Interviewer: The target is zinc finger SWIM domain-containing protein 7 homolog isoform X1, from Oppia nitens: MTSNCVQQLLEVLIEKIVKNDNKIADEVMENLVALFDTEMIEALELLDSDNVSKIVSNNNCRHIYQVESGEKSKTRPGRYFCLIDANYCSCDHFRKSLSDDSVLFCKHLIACKLSIAINSFKTITKTNEEMNDLWTKHILI

The starting nanobody, numbered sequentially, is: QVQLVETGGGLVQPGGSLRLSCTASGFRIHYLRTTWYRQAPGKQRELVAVIRGISGITNYTDSVRGRFTISRDNTKNMVYLQMNSLKPEDTAVYYCNVGSNKSWGQGTQVTVSS

Folding the sequences together gives this model.
């Protein structure tokens, strides 16, 4: 299944959640698990741990999503940043998938998209200077 | 339609026990966390206990830790709150919630008095 096909199917499933009062029905959940397998299971853990935050600038002109490792599921906790409109994540798994064309979505990006669809994320306000620092350190490297 | 129904409340003496049940329809509880909240008269609704969906990891507010136990039965699609050593300050309406659902049901009344 190509990355374009997976993205289109995910968008259909997200739309069903939004149209279902931001709730994930059994059918939609089963399709998400079938589509993403292990990455979906790990994304659900991130959602349950309140590890997804929307970071907004104090003038409300910019935003970025942050995903934290709330559990020690691998080696250590980390902070990862997602650009939803660009389908981008700063994690190594996502960046490696771009060169291999083998992984379409990482757990962080899936968690962000679902947290938006079910309207379940923390909001953190930062100054423009703090936002510039985050962008420079994690996106523009 | 996603629905949650709370049952098992009642009147009990201090030191007594109750088991609350949260029954889900329209979705499976093992994917998303279930949280018990309570609201005492004249107070804000507060978190009591949580069980995560996939991992099953539990957590509790300090005032109930060691006295209350959250658990689930995936086969019956139910979540339980076992409440032991009940105190008058545990008197409240108890609500369950799954995932980020912001809809609140009727809840179940727990009253602890001598």
């Amino acid at each position: 299944m190509t990355s374009n096909c997976v993205q289109q199917l995910l968008e259909v499933l997200i739309e069903k959640i939004v149209k279902n009062d931001n709730k994930i029905a059994d059918e939609v959940m089963e399709n998400l698990v079938a589509l993403f397998d292990t990455e979906m299971i790990e994304a659900l853990e991130l959602l349950d741990s309140d590890n997804v935050s929307k970071i907004v600038s104090n003038n409300n002109c910019r935003h970025i999503y942050q995903v934290e490792s709330g559990e020690k599921s691998k080696t250590r906790p980390g902070r990862y940043f997602c650009l939803i409109d660009a389908n981008y994540c700063s994690c190594d798994h996502f960046r490696k998938s771009l060169s291999d064309d083998s992984v379409l979505f990482c757990k962080h990006l899936i968690a962000c998209k679902l947290s938006i669809a079910i309207n379940s994320f923390k909001t953190i306000t930062k100054t423009n200077e703090e936002m510039n620092d985050l962008w420079t350190k994690h996106i523009l490297i | 339609q996603v629905q949650l129904v709370e049952t098992g409340g009642g009147l009990v003496q201090p030191g007594g026990s109750l088991r609350l049940s949260c029954t889900a329809s329209g979705f499976r509880i093992h994917y998303l966390r279930t949280t018990w909240y309570r609201q005492a008269p004249g107070k804000q609704r507060e978190l009591v206990a949580v069980i995560r969906g996939i991992s099953g990891i539990t957590n509790y507010t300090d005032s109930v830790r060691g006295r209350f136990t959250i658990s689930r039965d995936n086969t019956k699609n139910m979540v339980y709150l076992q409440m032991n050593s009940l105190k008058p300050e545990d008197t409240a309406v108890y609500y369950c919630n799954v995932g980020s659902n912001k809809s609140w049901g009727q809840g179940t009344q727990v009253t602890v008095s001598s």

Designer: Every structure and binding outcome here is computed, and none is measured.

Interviewer: What happens with p.Tyr31His and p.Arg52His in the nanobody?

Designer: Tyr31 in CDR1 rests against the target's Met29, Val33 and Leu44, and Arg52 in CDR2 against its Asp48 and Ser49. Predicted binding is weaker, so the starting design remains the reference. No reliable pose emerges, though histidine may be too small and polar for Tyr31's hydrophobic patch.

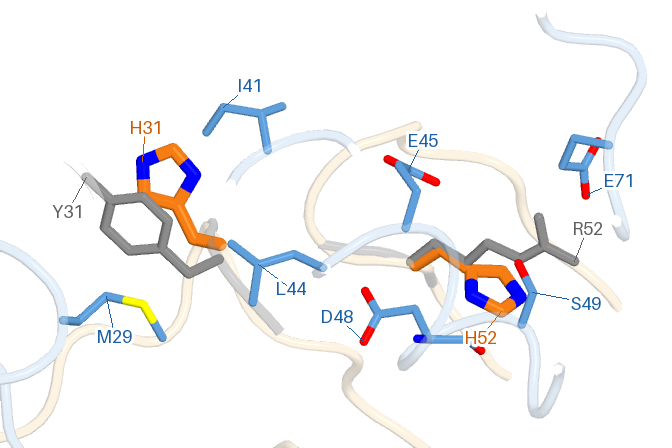
p.Tyr31His and p.Arg52His, overlaid on the reference pose near target Met29, Leu44 and Asp48, with old side chains gray, new ones orange and target residues blue. In every panel, a dashed line is a polar contact in that particular model; some don't hold up in repeat predictions, and the text doesn't count them.

Interviewer: And p.Arg28His with p.Ser55His?

Designer: Arg28 touches the target's Asp26 and hydrogen-bonds to it through the backbone, while Ser55 hydrogen-bonds to target Glu45. The pair is predicted to be deleterious. The mutant's placement is uncertain, leaving the cause unclear.

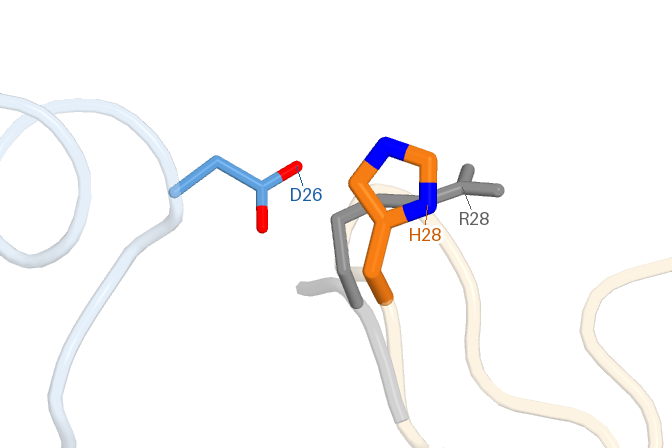
p.Arg28His, overlaid on the reference pose beside target Asp26.

Interviewer: What about p.Phe27Ile and p.Ile54Leu?

Designer: Phe27's backbone bonds to target Asp26, and Ile54 lies against Ile41, Leu44 and Glu45 on a target helix. Predicted affinity falls. Both replacements stay hydrophobic, so shape may matter, but there is no dependable pose to check.

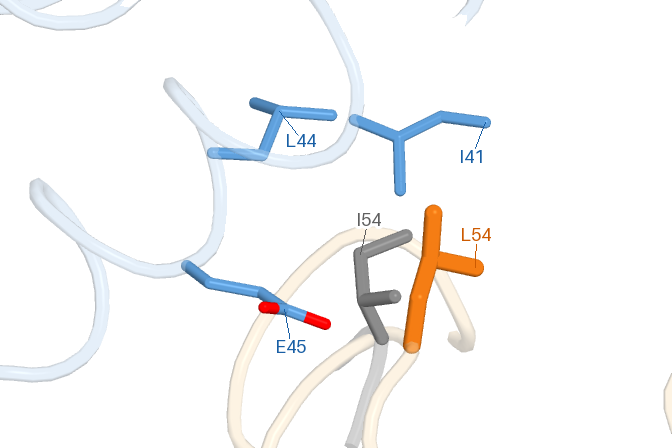
p.Ile54Leu beside target Ile41, Leu44 and Glu45.

Interviewer: Suppose p.Ile54Phe comes with p.Ser55Gly?

Designer: These CDR2 neighbours both meet that helix, sharing target Glu45. Binding is predicted to weaken, and the complex is unresolved. The ring might crowd the helix, or the serine hydroxyl might be missed.

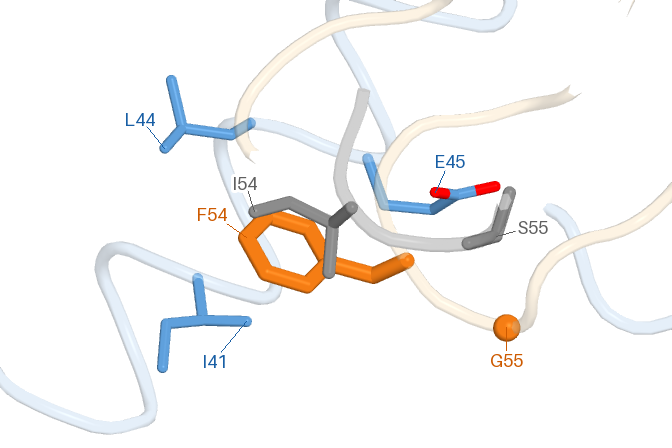
p.Ile54Phe and p.Ser55Gly near target Ile41, Leu44 and Glu45.

Interviewer: How do p.Tyr31Phe and p.Ser55Phe fare?

Designer: Tyr31 covers the target's hydrophobic patch, and Ser55 bonds to its Glu45. Together the mutations are predicted to be deleterious, so the reference stands. Each removes a hydroxyl, but without a trustworthy pose neither can be blamed.

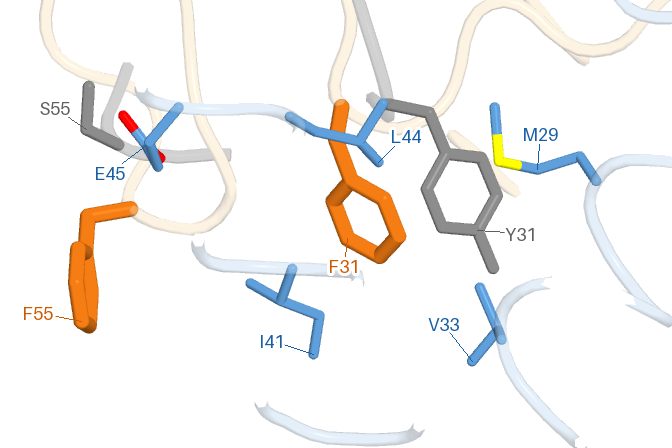
p.Tyr31Phe and p.Ser55Phe near target Met29, Val33, Leu44 and Glu45.

Interviewer: What do p.Gly99Lys and p.Asn101Gly do in CDR3?

Designer: Gly99 has no stable contact, and Asn101 leans on target Lys23. Predicted affinity rises, and this mutant becomes the reference. Lys99 forms a salt bridge with target Asp50 and a hydrogen bond with Ser120, while Gly101 only grazes the target. The charge pairing plausibly outweighs the contacts CDR1 loses with target Asp26 and Val33, though neither mutation is tested alone.

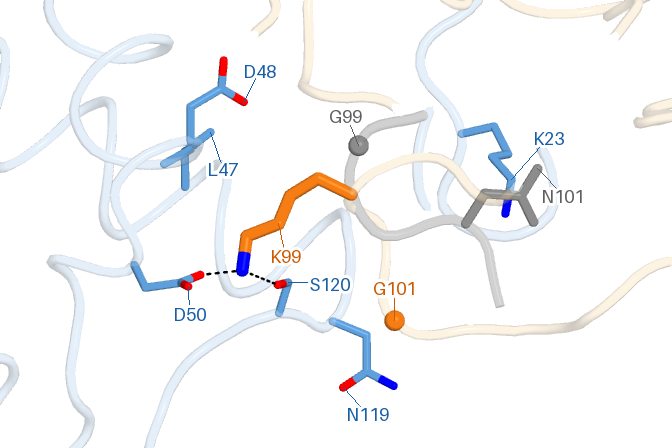
p.Gly99Lys and p.Asn101Gly near target Lys23, Asp50 and Ser120.

Interviewer: Then p.Tyr31Trp with p.Lys102Ser?

Designer: Tyr31 now touches target Met29 and Leu44, and Lys102 just brushes target Asn22, Lys23 and Asn119. The combination is predicted to be beneficial, and both carry forward. Trp31 reaches Val33 as well, Ser102 makes no lasting contact, and the binder's Gly26 regains its backbone bond to target Asp26. The larger ring probably covers the patch better, though removing a positive charge near Lys23 could also help.

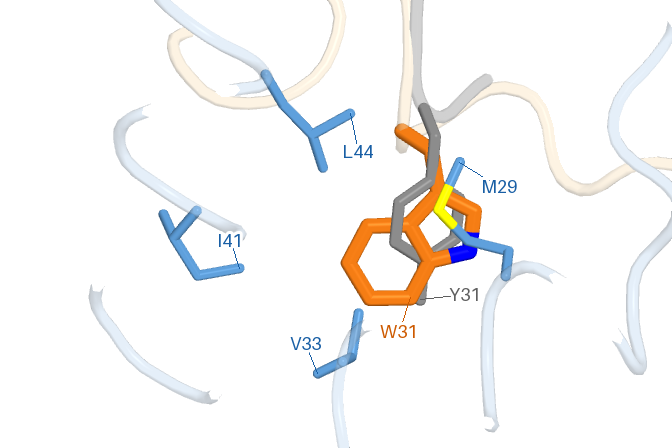
p.Tyr31Trp beside target Met29, Val33, Ile41 and Leu44.

Interviewer: What comes of p.Arg28Lys and p.Ser100Asn?

Designer: Arg28 lies against target Asp26, and Ser100 hydrogen-bonds to the backbone of target Asn22 and Ile24. Predicted binding is stronger, making this the reference. Lys28 gains a salt bridge and a backbone hydrogen bond to Asp26. Asn100 keeps the Ile24 bond and nestles against Lys23 and Ile24, while the binder's Phe27 picks up target Met29. Better charge pairing and closer packing may both contribute.

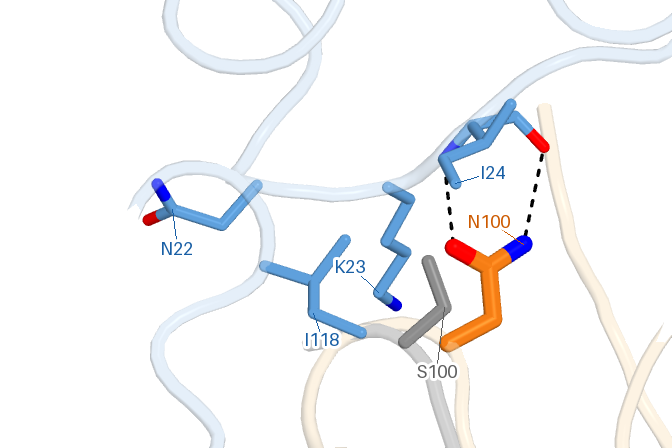
p.Ser100Asn beside target Asn22, Lys23, Ile24 and Ile118.

Interviewer: And p.Trp31Phe with p.Ile54Val?

Designer: Trp31 spans target Met29, Val33 and Leu44, and Ile54 meets target Ile41, Leu44 and Glu45. Predicted affinity falls sharply. Phe31 loses Leu44, Val54 loses Glu45, and the binder's Phe27 slips off target Ile24 and Met29. Shrinking both side chains likely leaves this surface underfilled.

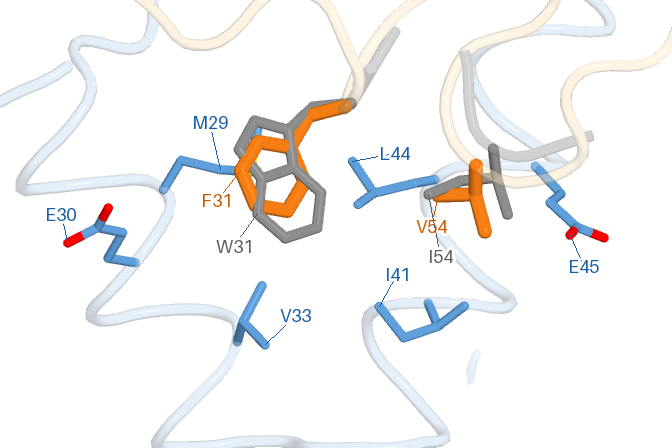
p.Trp31Phe and p.Ile54Val near target Met29, Val33, Ile41, Leu44 and Glu45.

Interviewer: How about p.Ile54Leu with p.Gly101Asp?

Designer: Ile54 sits on the target helix, and Gly101 now shares a backbone hydrogen bond with target Asn22. This mutant is predicted to be deleterious. Leu54 loses Glu45, and Asp101 trades the backbone bond for a salt bridge with target Lys23. That charge pair apparently fails to repay the lost contacts.

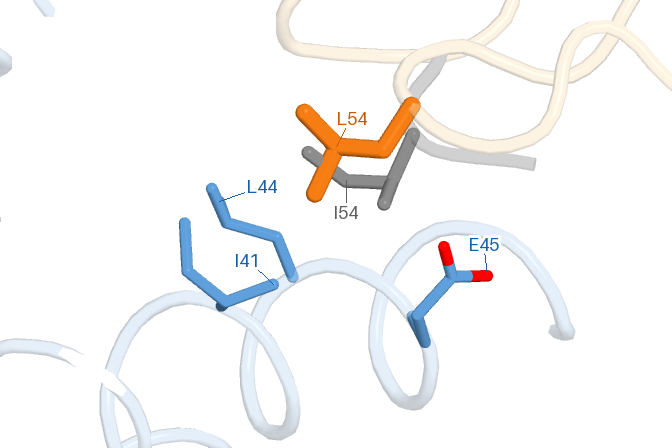
p.Ile54Leu beside target Ile41, Leu44 and Glu45.

Interviewer: What of p.Arg52Tyr and p.Gly101Asn?

Designer: Arg52 touches and hydrogen-bonds to target Ser49, and Gly101 bonds to target Asn22. The pair is predicted to be neutral, and neither is kept. Tyr52 rests on target Asp48, while Asn101 contacts Asn22 and bonds to the backbone of target Asp21. New contacts seem to offset the old.

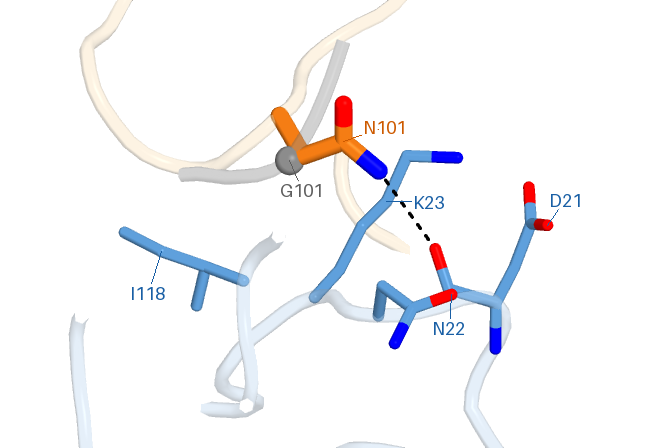
p.Gly101Asn near target Asp21, Asn22 and Lys23.

Interviewer: And p.Phe27Tyr with p.Ser103Thr?

Designer: Phe27 sits against target Ile24 and Met29, and Ser103 skims target Lys23. Predicted binding is essentially unchanged, and so is the reference. Tyr27 makes only glancing contact, Thr103 stays peripheral, and Lys28 loses its backbone bond to target Asp26. The contacts don't explain why this costs so little.

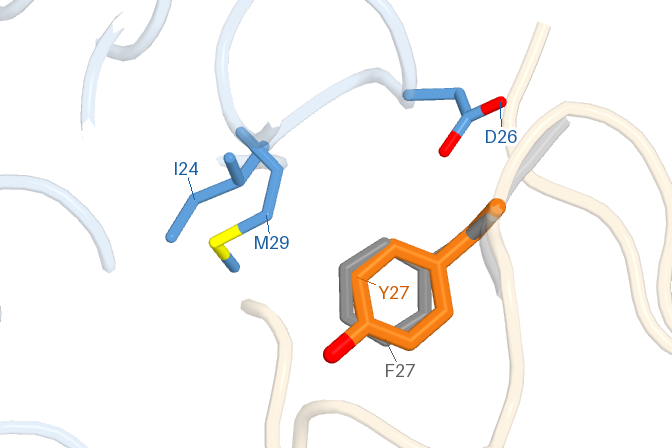
p.Phe27Tyr beside target Ile24, Asp26 and Met29.

Interviewer: What happens with p.Trp31Phe and p.Lys99Gly?

Designer: Trp31 fills the hydrophobic patch, while Lys99 lies along target Leu47 and Asp48 and bonds to Asp50 and Ser120. Predicted binding is far weaker. No credible pose remains, perhaps because ring coverage and a salt bridge are sacrificed together.

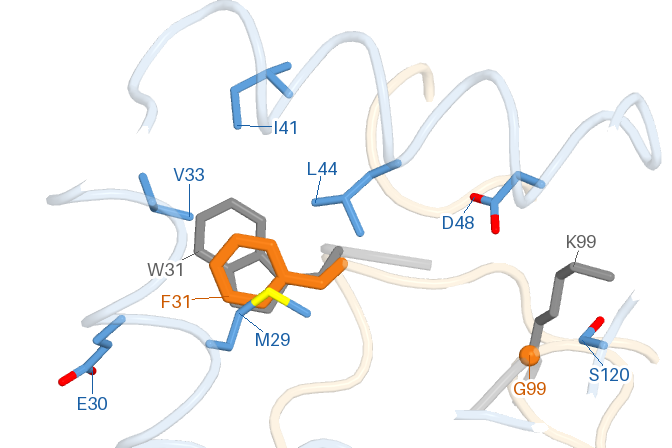
p.Trp31Phe and p.Lys99Gly near target Met29, Val33, Leu44, Asp48 and Ser120.

Interviewer: And p.Trp31Asn with p.Asn100Tyr?

Designer: Trp31 holds that same patch, and Asn100 fits against target Lys23 and Ile24. These are predicted to be strongly deleterious. The binding mode is uncertain, but a small amide probably suits the patch poorly, and tyrosine may crowd the target's loop.

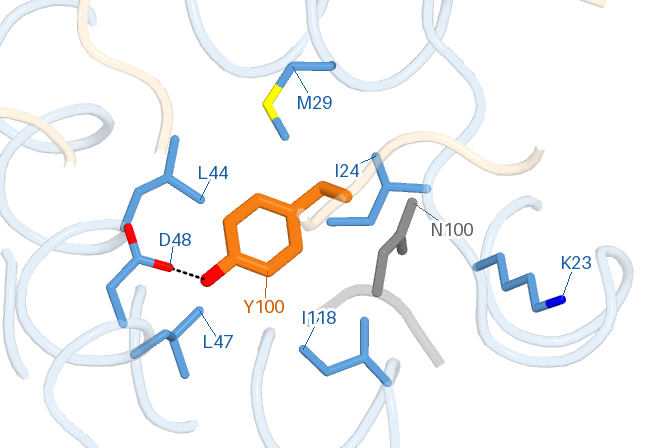
p.Asn100Tyr near target Lys23, Ile24, Leu47 and Ile118.

Interviewer: What about p.Gly26Glu and p.Lys28Tyr?

Designer: Both original residues hydrogen-bond to target Asp26 through their backbones, and Lys28 adds a salt bridge. Predicted affinity falls steeply. Glu26 scarcely reaches the target, Tyr28 keeps the backbone bond without the salt bridge, and Phe27 loses its packing. Removing a positive charge and adding a negative one near Asp26 is a likely cause.

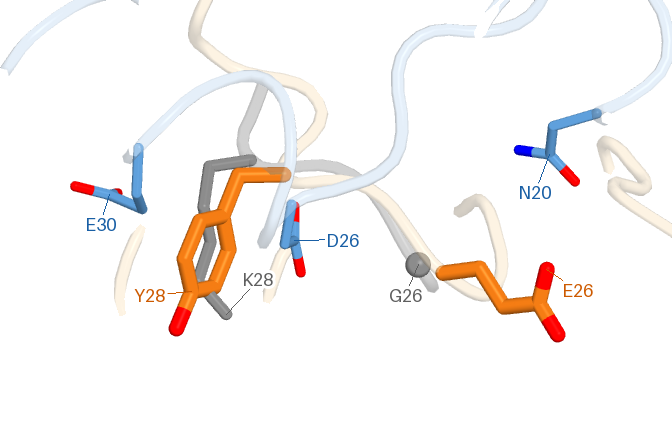
p.Gly26Glu and p.Lys28Tyr near target Asn20, Asp26 and Glu30.

Interviewer: Which design comes out best overall?

Designer: The one carrying p.Arg28Lys, p.Tyr31Trp, p.Gly99Lys, p.Ser100Asn, p.Asn101Gly and p.Lys102Ser, with a confidently modelled interface and far stronger predicted binding than the start: QVQLVETGGGLVQPGGSLRLSCTASGFKIHWLRTTWYRQAPGKQRELVAVIRGISGITNYTDSVRGRFTISRDNTKNMVYLQMNSLKPEDTAVYYCNVKNGSSWGQGTQVTVSS

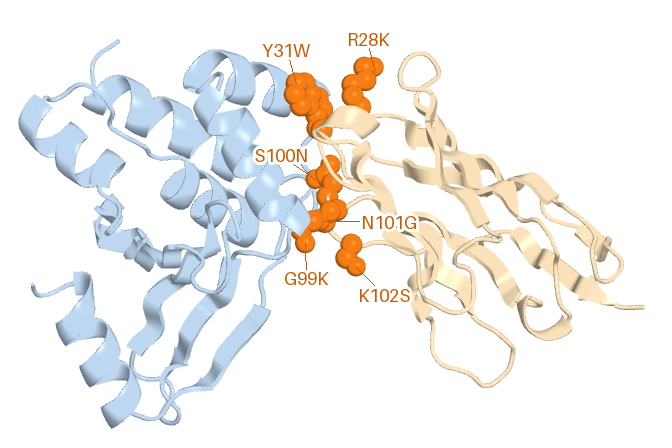
The final complex, with the target pale blue, the binder pale orange and the changed side chains as orange spheres.

Interviewer: So what does this target want?

Designer: The predictions favor a large aromatic, tryptophan, at binder position 31 over target Met29, Val33 and Leu44, with isoleucine at 54 against the Ile41 to Glu45 stretch. They favor positive charges facing the target's aspartates: Lys28 at Asp26, and Lys99 and the unmutated Arg33 at Asp50. Compact binder residues supply hydrogen bonds, Gly26 to Asp26, Ser55 to Glu45 and Asn100 to Ile24.

They disfavor smaller side chains at 31, replacing Ile54, bulk at 55 or 100, stripping the charge from 28 or 99, and acidic residues at 26 or 101. Because every mutant pairs two mutations, each single-position preference is an inference.